Editing a nanobody against a RING-CH-type domain-containing protein

The starting design is a 125-residue nanobody that meets its target through the CDR3 loop. The target is a RING-CH-type domain-containing protein from Candidatus Rokubacteria bacterium, possibly just one domain of it.

Target: MDAELIRAKIRHKLRTGDLPDRHLLVLAIGPGTGKRCNACDREIYPSDVQCQCDLAVGGGVWFHKTCFALWKRVLRG

Starting design: QVQLVESGGGSVQAGGSLRLSCAASGSTSSIGIFGWFRQAPGKEREGVAALDTSSGSTYYADSVKGRFTVSLDNAKNTVYLQMNSLKPEDTALYYCAADDFEFRVVFYDDLYDYWGQGTQVTVSA

In silico complex, binder last:
């Protein structure tokens, strides 16, 4: 998926509250485990790098590492 | 948006001490973590020490525990690495890194978005 398309999805999800708009704790980095990426909505395959993150209020957020980087850039402006 | 400048590197004999400094500028109020990394010739870059700015927690690689100390001067936005009892195997290019997110995986260098250019430390026998 094109990076600009993923950024657009991220901006939309931030507006609707479907992604957090504040800092997360990165718990783990490793090969994908089949979780759905919260940014791009696609599966994170074992050949991908997965970021497992935690919300302050509980619950997990899962990203492709590349999508995590895009989400951080959108938050920074 | 954050700039990091290392200083304090140099040459020292084994058993000696050095203190590295990393001055942060720019959007420094948002920094959640500082890390020190090093890379020796022919080796992969490795984490050395890290400091979580919100909790004050410090982390060290096993190879440097008890010899190196990381600390932060909030007023100067400067993180330090005090290196004591230096060994020839500590010879490396030392990098300061930072990010605005907090990590539990503190030595995964790809998570850090802000990097200094590095300062050389050479320890002779």
């Amino acid at each position: 998926m094109d990076a600009e398309l993923i950024r657009a999805k991220i901006r939309h999800k931030l507006r609707t509250g479907d992604l957090p708009d504040r800092h997360l704790l990165v718990l783990a980095i490793g090969p994908g485990t089949g979780k759905r990426c919260n940014a791009c909505d696609r599966e994170i395959y074992p050949s991908d790098v997965q970021c497992q993150c935690d919300l302050a209020v509980g619950g997990g957020v899962w990203f492709h590492k590349t999508c995590f980087a895009l989400w951080k850039r959108v938050l920074r402006g | 948006q954050v700039q990091l400048v290392e200083s304090g590197g140099g040459s020292v004999q084994a058993g000696g001490s050095l203190r590295l400094s990393c001055a942060a500028s720019g959007s420094t109020s948002s920094i959640g973590i500082f890390g020190w990394f090093r890379q020796a010739p022919g080796k992969e870059r490795e984490g050395v020490a890290a400091l979580d700015t919100s909790s004050g927690s410090t982390y060290y690689a096993d190879s440097v525990k008890g010899r190196f100390t990381v600390s932060l001067d909030n007023a100067k936005n400067t993180v330090y690495l005090q290196m004591n009892s230096l060994k020839p195997e500590d010879t490396a290019l030392y990098y300061c890194a930072a990010d605005d997110f907090e990590f539990r995986v503190v030595f995964y260098d790809d998570l850090y978005d802000y990097w200094g250019q590095g300062t050389q430390v050479t320890v002779s026998a």

Residues are numbered sequentially along each chain, without an antibody numbering scheme. Binder E102 and R104 form backbone hydrogen bonds with V26 on a target strand, while F103 and L111 rest against that same residue. Binder F101 lies against target L24, W71 and K72, and Y108 and D110 sit near target I29 and K65. Binder D99, D100 and D113 form salt bridges to a helix carrying target K72 and R76.

All structures and outcomes here are computed, and none has been checked by experiment. Each step edits the working design, meaning the best binder design so far.

Step 1. What does F103L do in CDR3? Result: The design is about as good a predicted binder as before. Leucine rests on target V26 as phenylalanine does, which suggests that this contact does not require an aromatic ring. Nearby, binder V105 reaches target A28, while binder D110 leaves target K65. The working design is unchanged.

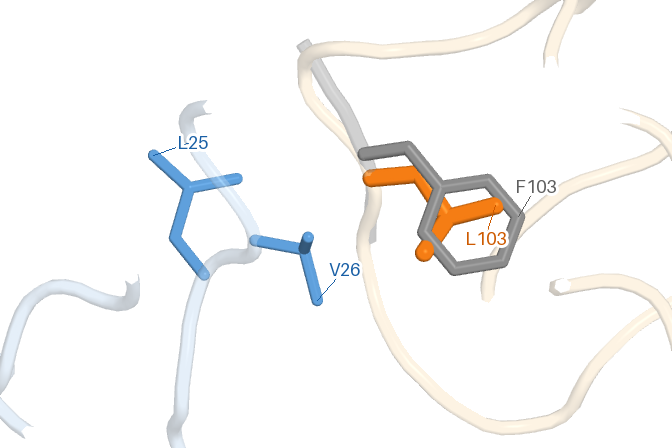
F103L beside target L25 and V26, with the old side chain in gray, the new one in orange and target residues in blue. Only one of the repeated predictions is pictured each time, with dashes for its possible hydrogen bonds; only those that persist from model to model count as bonds in the text.

Step 2. How do D100Y and Y108W fare together? Result: The pair is expected to make a weaker binder. Beforehand, D100 forms a salt bridge with target R76, and Y108 lies against target I29 and K65. Afterwards the binder cannot be placed reliably. Lost charge or added bulk could be responsible, but the two cannot be separated. Neither edit is kept.

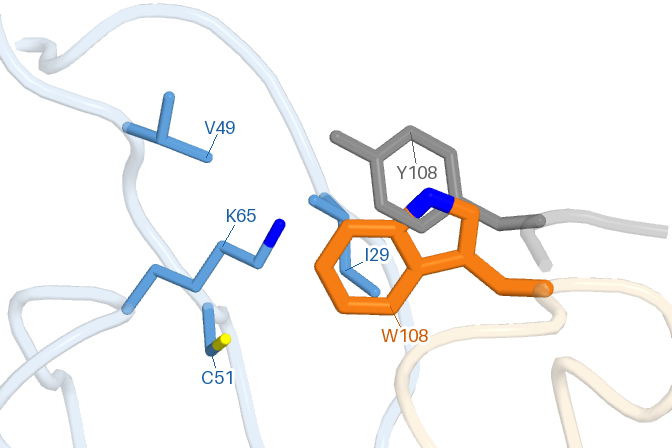
Y108W with target I29, V49, C51 and K65.

Step 3. What happens when E102R reverses a charge in CDR3? Result: Predicted binding stays about level. Both residues hydrogen-bond to target V26 through the backbone, an interaction that does not depend on side-chain charge, which may be why the swap is tolerated. E102 stays.

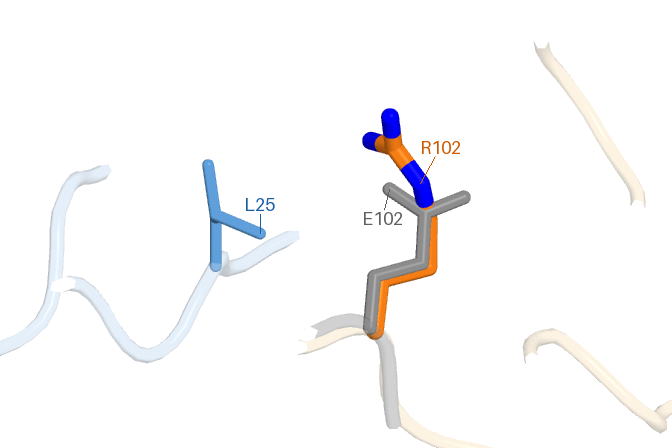
E102R beside target L25.

Step 4. What does S30T do in CDR1? Result: The design is expected to bind much as before. Neither serine nor threonine makes lasting contact with the target, so the added methyl group presumably has nothing to act on. The edit is not carried forward.

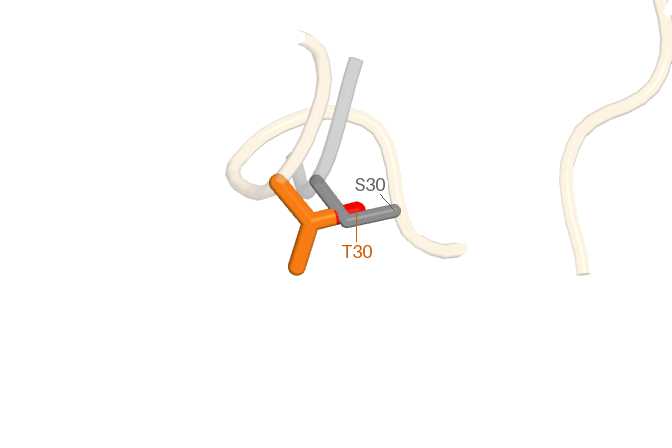
S30T, with no target residue near enough to be drawn.

Step 5. How does D110W affect the design? Result: It is expected to be a stronger binder. Aspartate touches only target K65, whereas tryptophan covers both I29 and K65. Its broad ring probably suits the nonpolar surface of an isoleucine and a lysine's hydrocarbon stem. Binder V105 also gains target L27 and A28, although binder L111 loses target I29. D110W enters the working design.

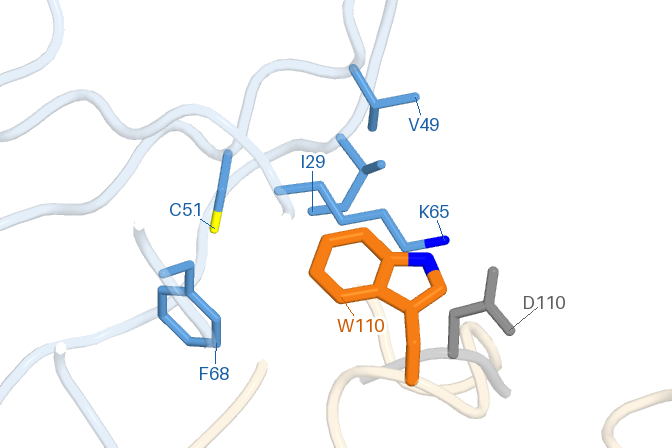
D110W among target I29, V49, C51, K65 and F68.

Step 6. What follows from E102I? Result: This is a poorer predicted binder. Isoleucine preserves the backbone pairing with target V26 and adds packing on target L25. Binder D100 gains a hydrogen bond to target H23 and binder V105 reaches target I29, but binder L111 comes off target V26. Since arginine is tolerated here, branching close to the backbone may be what unsettles the loop. E102 remains.

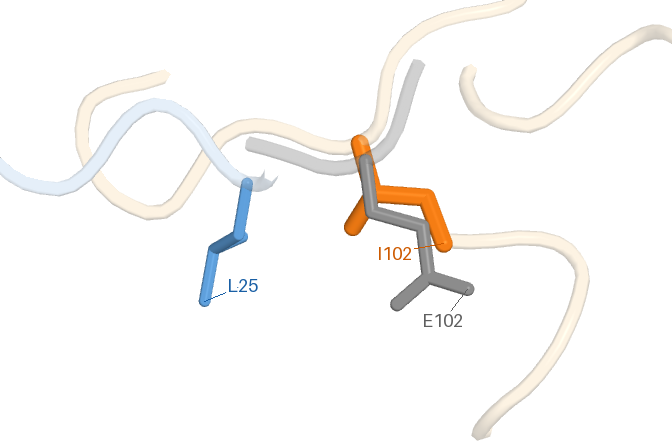
E102I next to target L25.

Step 7. What is the effect of F103D? Result: The design is expected to be a much weaker binder. Phenylalanine covers target V26, but with aspartate the model finds no dependable arrangement of the complex. Putting a charge against a nonpolar side chain probably costs favorable contact with water and returns little packing. The edit is dropped.

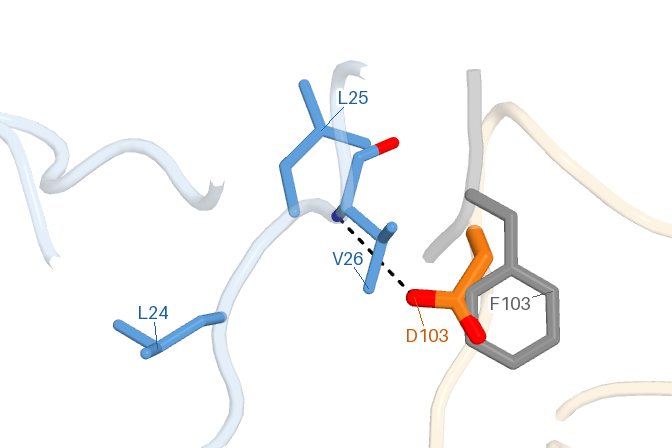
F103D with target L24, L25 and V26.

Step 8. And F103V, at the same position? Result: Valine gives a poorer predicted binder. It still touches target V26, while binder V105 shifts from target L27 to I29. Given the neutral outcome with leucine, being nonpolar seems insufficient, and the side chain may also need more reach than valine has. The working design keeps F103.

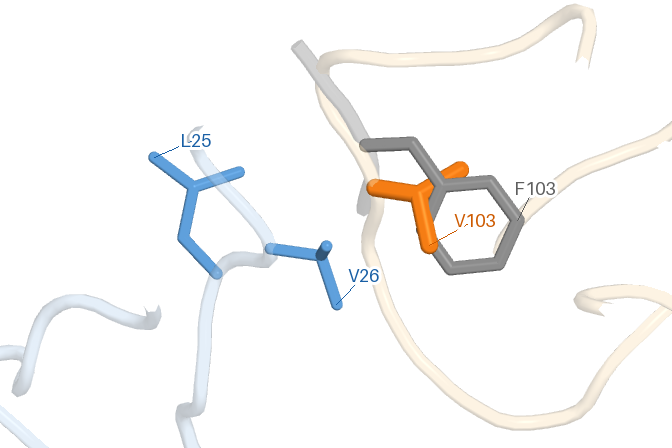
F103V beside target L25 and V26.

Step 9. What comes of combining F103P and D113N? Result: The combination is a far poorer predicted binder. F103 originally rests on target V26, and D113 forms salt bridges with target K72 and R76; the edited binder has no trustworthy placement. Proline may distort the paired backbone, and asparagine removes a negative charge, so either could contribute. Both are discarded.

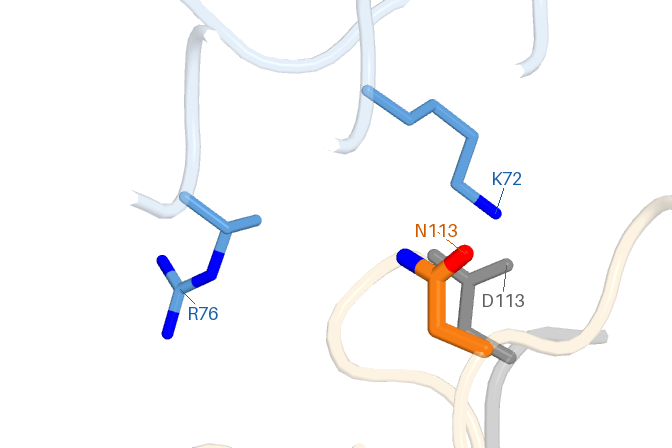
D113N with target K72 and R76.

Step 10. How does Y108N fare? Result: The design is expected to be a weaker binder. Tyrosine lies against target I29, which the smaller, polar asparagine only grazes. Binder V105 also loses target L27, though binder F101 picks up target L75. Reduced cover of the nonpolar strand is a plausible cause. Y108 stays for the next step.

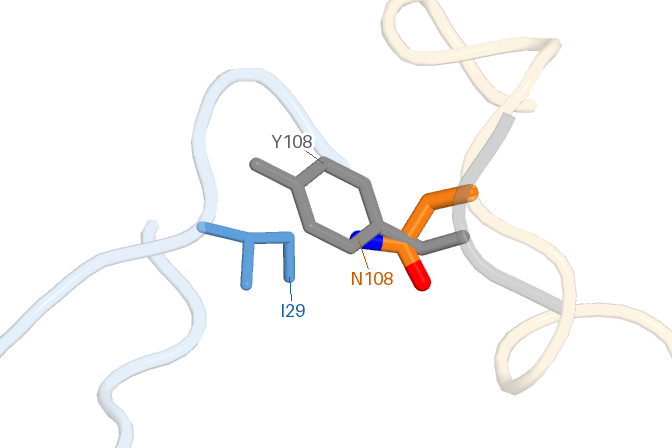
Y108N near target I29.

Step 11. What does R104I change? Result: It makes a poorer predicted binder. In the working design, arginine lies across target L25 and L27. Isoleucine keeps L25 and the backbone pairing with target V26 but misses L27, and binder L111 loses target V26. Arginine's long, flexible stem may fit along this strand better than a short, branched side chain. R104 is retained.

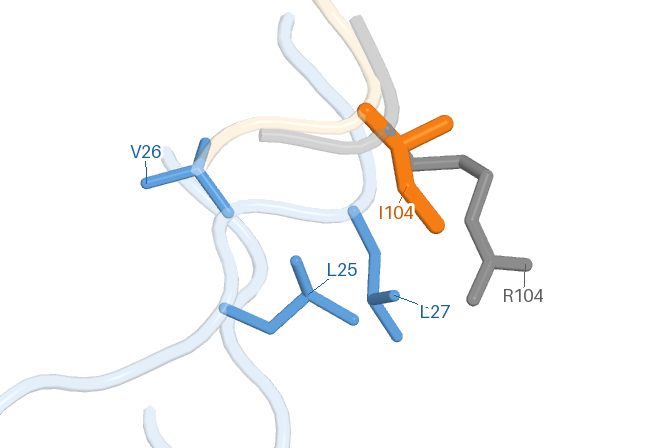
R104I along target L25, V26 and L27.

Step 12. What happens with F101Q? Result: The design is expected to be a much stronger binder. Phenylalanine in the working design touches only target W71. Glutamine fits against target H23, W71 and K72 and hydrogen-bonds to the backbone of target L24. Binder E102 adds its own backbone pairing with L24, and binder L111 regains target I29. The amide likely satisfies a polar backbone group that a phenyl ring cannot, helping extend the pairing. F101Q joins D110W in the working design.

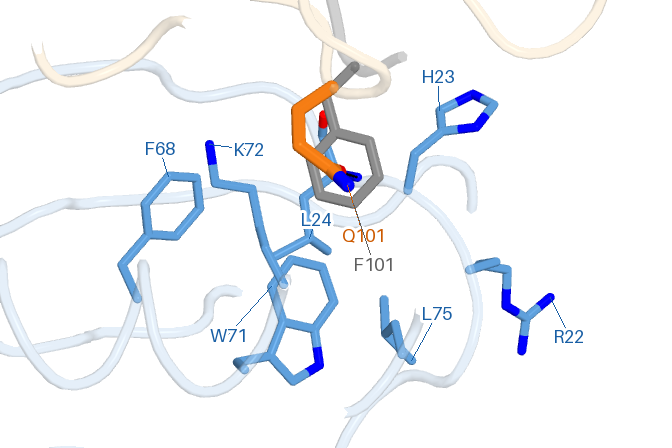
F101Q among target R22, H23, L24, F68, W71, K72 and L75.

Step 13. What does Y108S do in this setting? Result: A weaker binder is expected. Serine scarcely reaches target I29, where tyrosine makes solid contact, and binder V105 again loses target L27. The resemblance to step 10 suggests that small polar residues leave this patch too exposed. The edit is set aside.

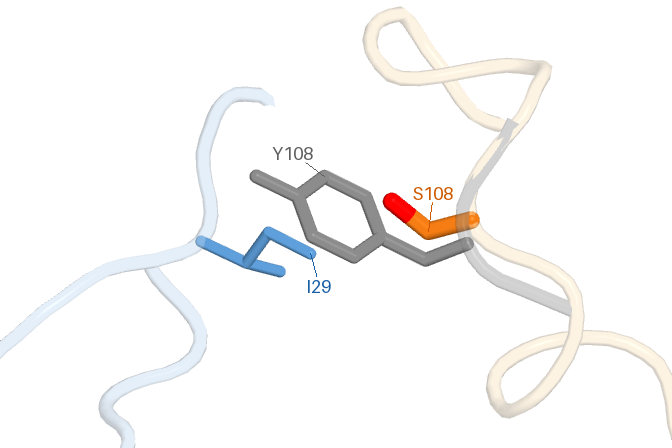
Y108S near target I29.

Step 14. How do R104V and Y108W behave together? Result: They give a far poorer predicted binder. Valine retains arginine's contacts with target L25 and L27 and the backbone pairing with V26, and tryptophan, like tyrosine, touches target I29. Binder L111 loses target V26, as in steps 6 and 11. The contacts do not explain so large a drop, and neither edit can be singled out. The working design stands.

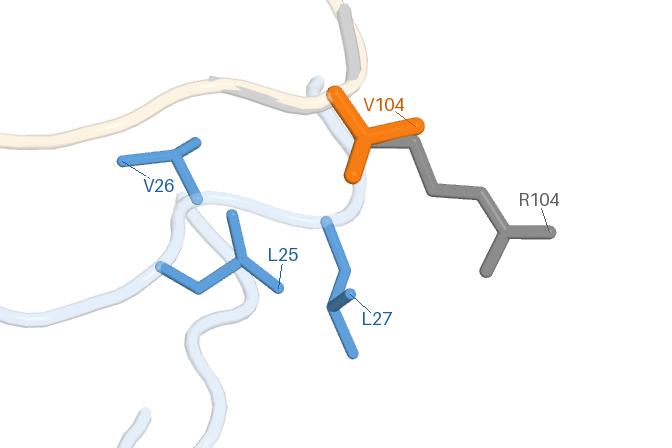
R104V along target L25, V26 and L27.

Step 15. What about D100E with Y108I? Result: This design is a better predicted binder. Glutamate maintains aspartate's salt bridge with target R76, and isoleucine takes over tyrosine's contact with target I29. A longer acid might reach more comfortably, or a compact nonpolar residue might fit more closely, but the partners are unchanged and neither edit is tested alone. Both enter the working design.

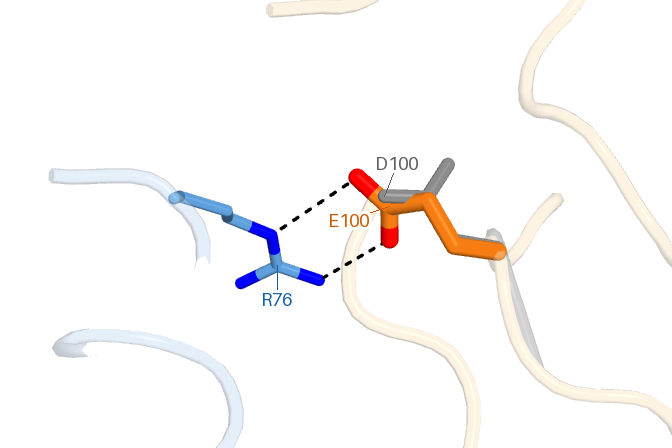
D100E with target R76.

Step 16. What is the outcome of F103L with I108G? Result: The design is expected to be a much weaker binder. Leucine still rests on target V26, but glycine has no side chain to replace isoleucine on target I29. Binder D99 loses its salt bridge to target R76, and binder L111 leaves target F68, despite new contacts from binder E100 to target H23 and binder V105 to target I29. Lost packing and a more flexible loop may both matter. Neither edit is kept.

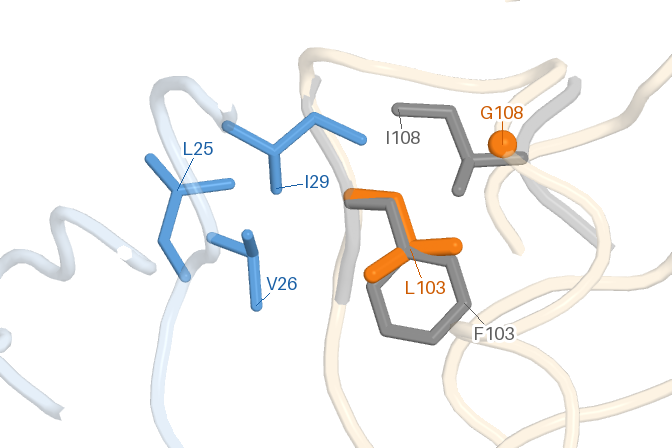
F103L and I108G with target L25, V26 and I29.

Step 17. What does F103L do alone in the current working design? Result: It is neither a clearly better nor a clearly poorer predicted binder. Leucine preserves the contact with target V26, which binder Q101 now also touches. This points to I108G as the main source of the loss in step 16. F103 stays.

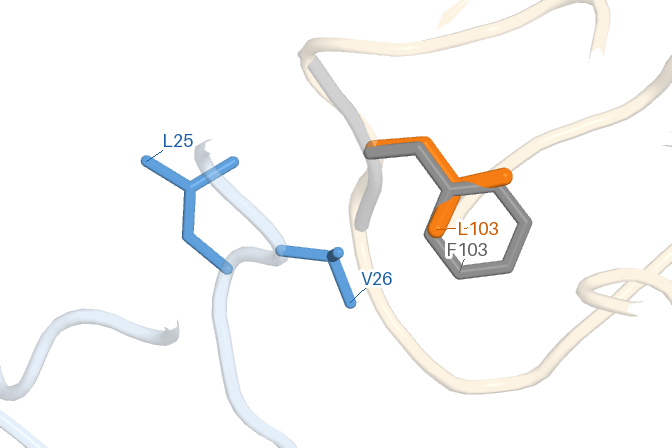
F103L beside target L25 and V26.

Step 18. How does L111F affect the design? Result: It is a far poorer predicted binder. Leucine sits among target V26, I29 and F68, with a backbone hydrogen bond to target K72. Phenylalanine keeps all of these except F68. Binder E102 also loses target L25, while the backbone of binder E100 bonds to target H23. The rigid ring may be too bulky for a space that leucine fills well. L111 is retained.

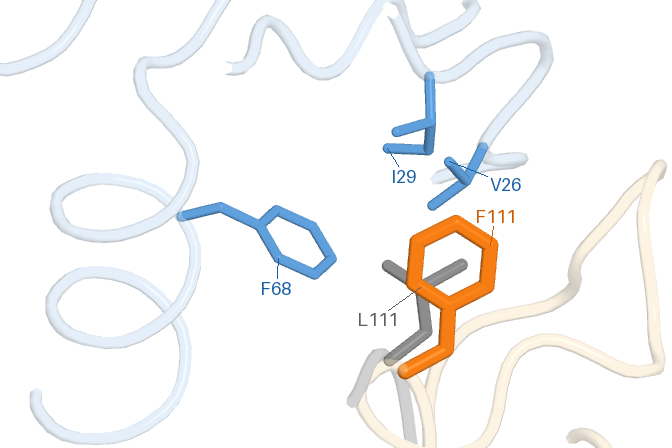
L111F among target V26, I29 and F68.

The best design overall comes from step 15 and carries D100E, F101Q, Y108I and D110W. It has a confidently modelled interface and is expected to be a much stronger binder than the starting design.

Final design: QVQLVESGGGSVQAGGSLRLSCAASGSTSSIGIFGWFRQAPGKEREGVAALDTSSGSTYYADSVKGRFTVSLDNAKNTVYLQMNSLKPEDTALYYCAADEQEFRVVFIDWLYDYWGQGTQVTVSA

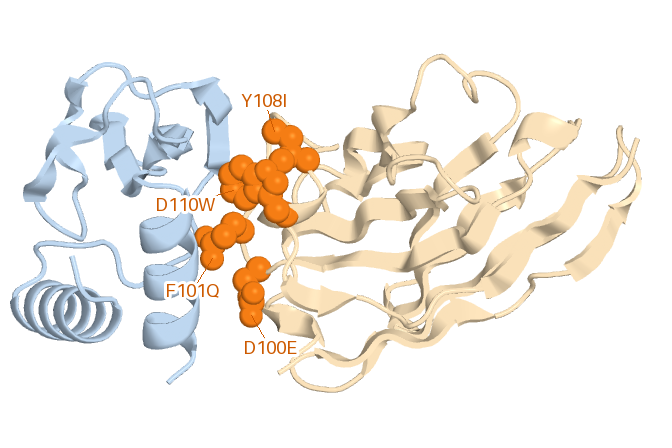
The whole final complex, with the target in pale blue, the binder in pale orange and side chains that differ from the start as orange spheres.

What does this target want from a binder? The predictions favor a CDR3 whose backbone, at positions 102 and 104, pairs with target L24 and V26. Glutamine at binder position 101 supports this with a hydrogen bond to the target backbone. Glutamate or arginine serves at 102, and arginine is the best residue tried at 104.

Around that pairing, the predictions favor nonpolar side chains of the appropriate size. Binder position 103 takes phenylalanine or leucine against target V26, and 108 takes isoleucine or tyrosine against target I29. Tryptophan at 110 spreads over target I29, V49, C51 and K65 in the final model, and leucine at 111 fits among target V26, I29 and F68. The best design also keeps acids at 99, 100 and 113 facing the basic patch of target K72 and R76, with binder Y114 bonding to R76, though the value of each is not isolated.

The predictions argue against aspartate or valine at binder position 103, isoleucine at 102 or 104, small polar residues or glycine at 108, and phenylalanine at 111. Proline at 103, valine at 104, tryptophan at 108 and removal of the charge at 100 or 113 appear only in paired edits with weaker predicted binding, so they call for caution with less certainty.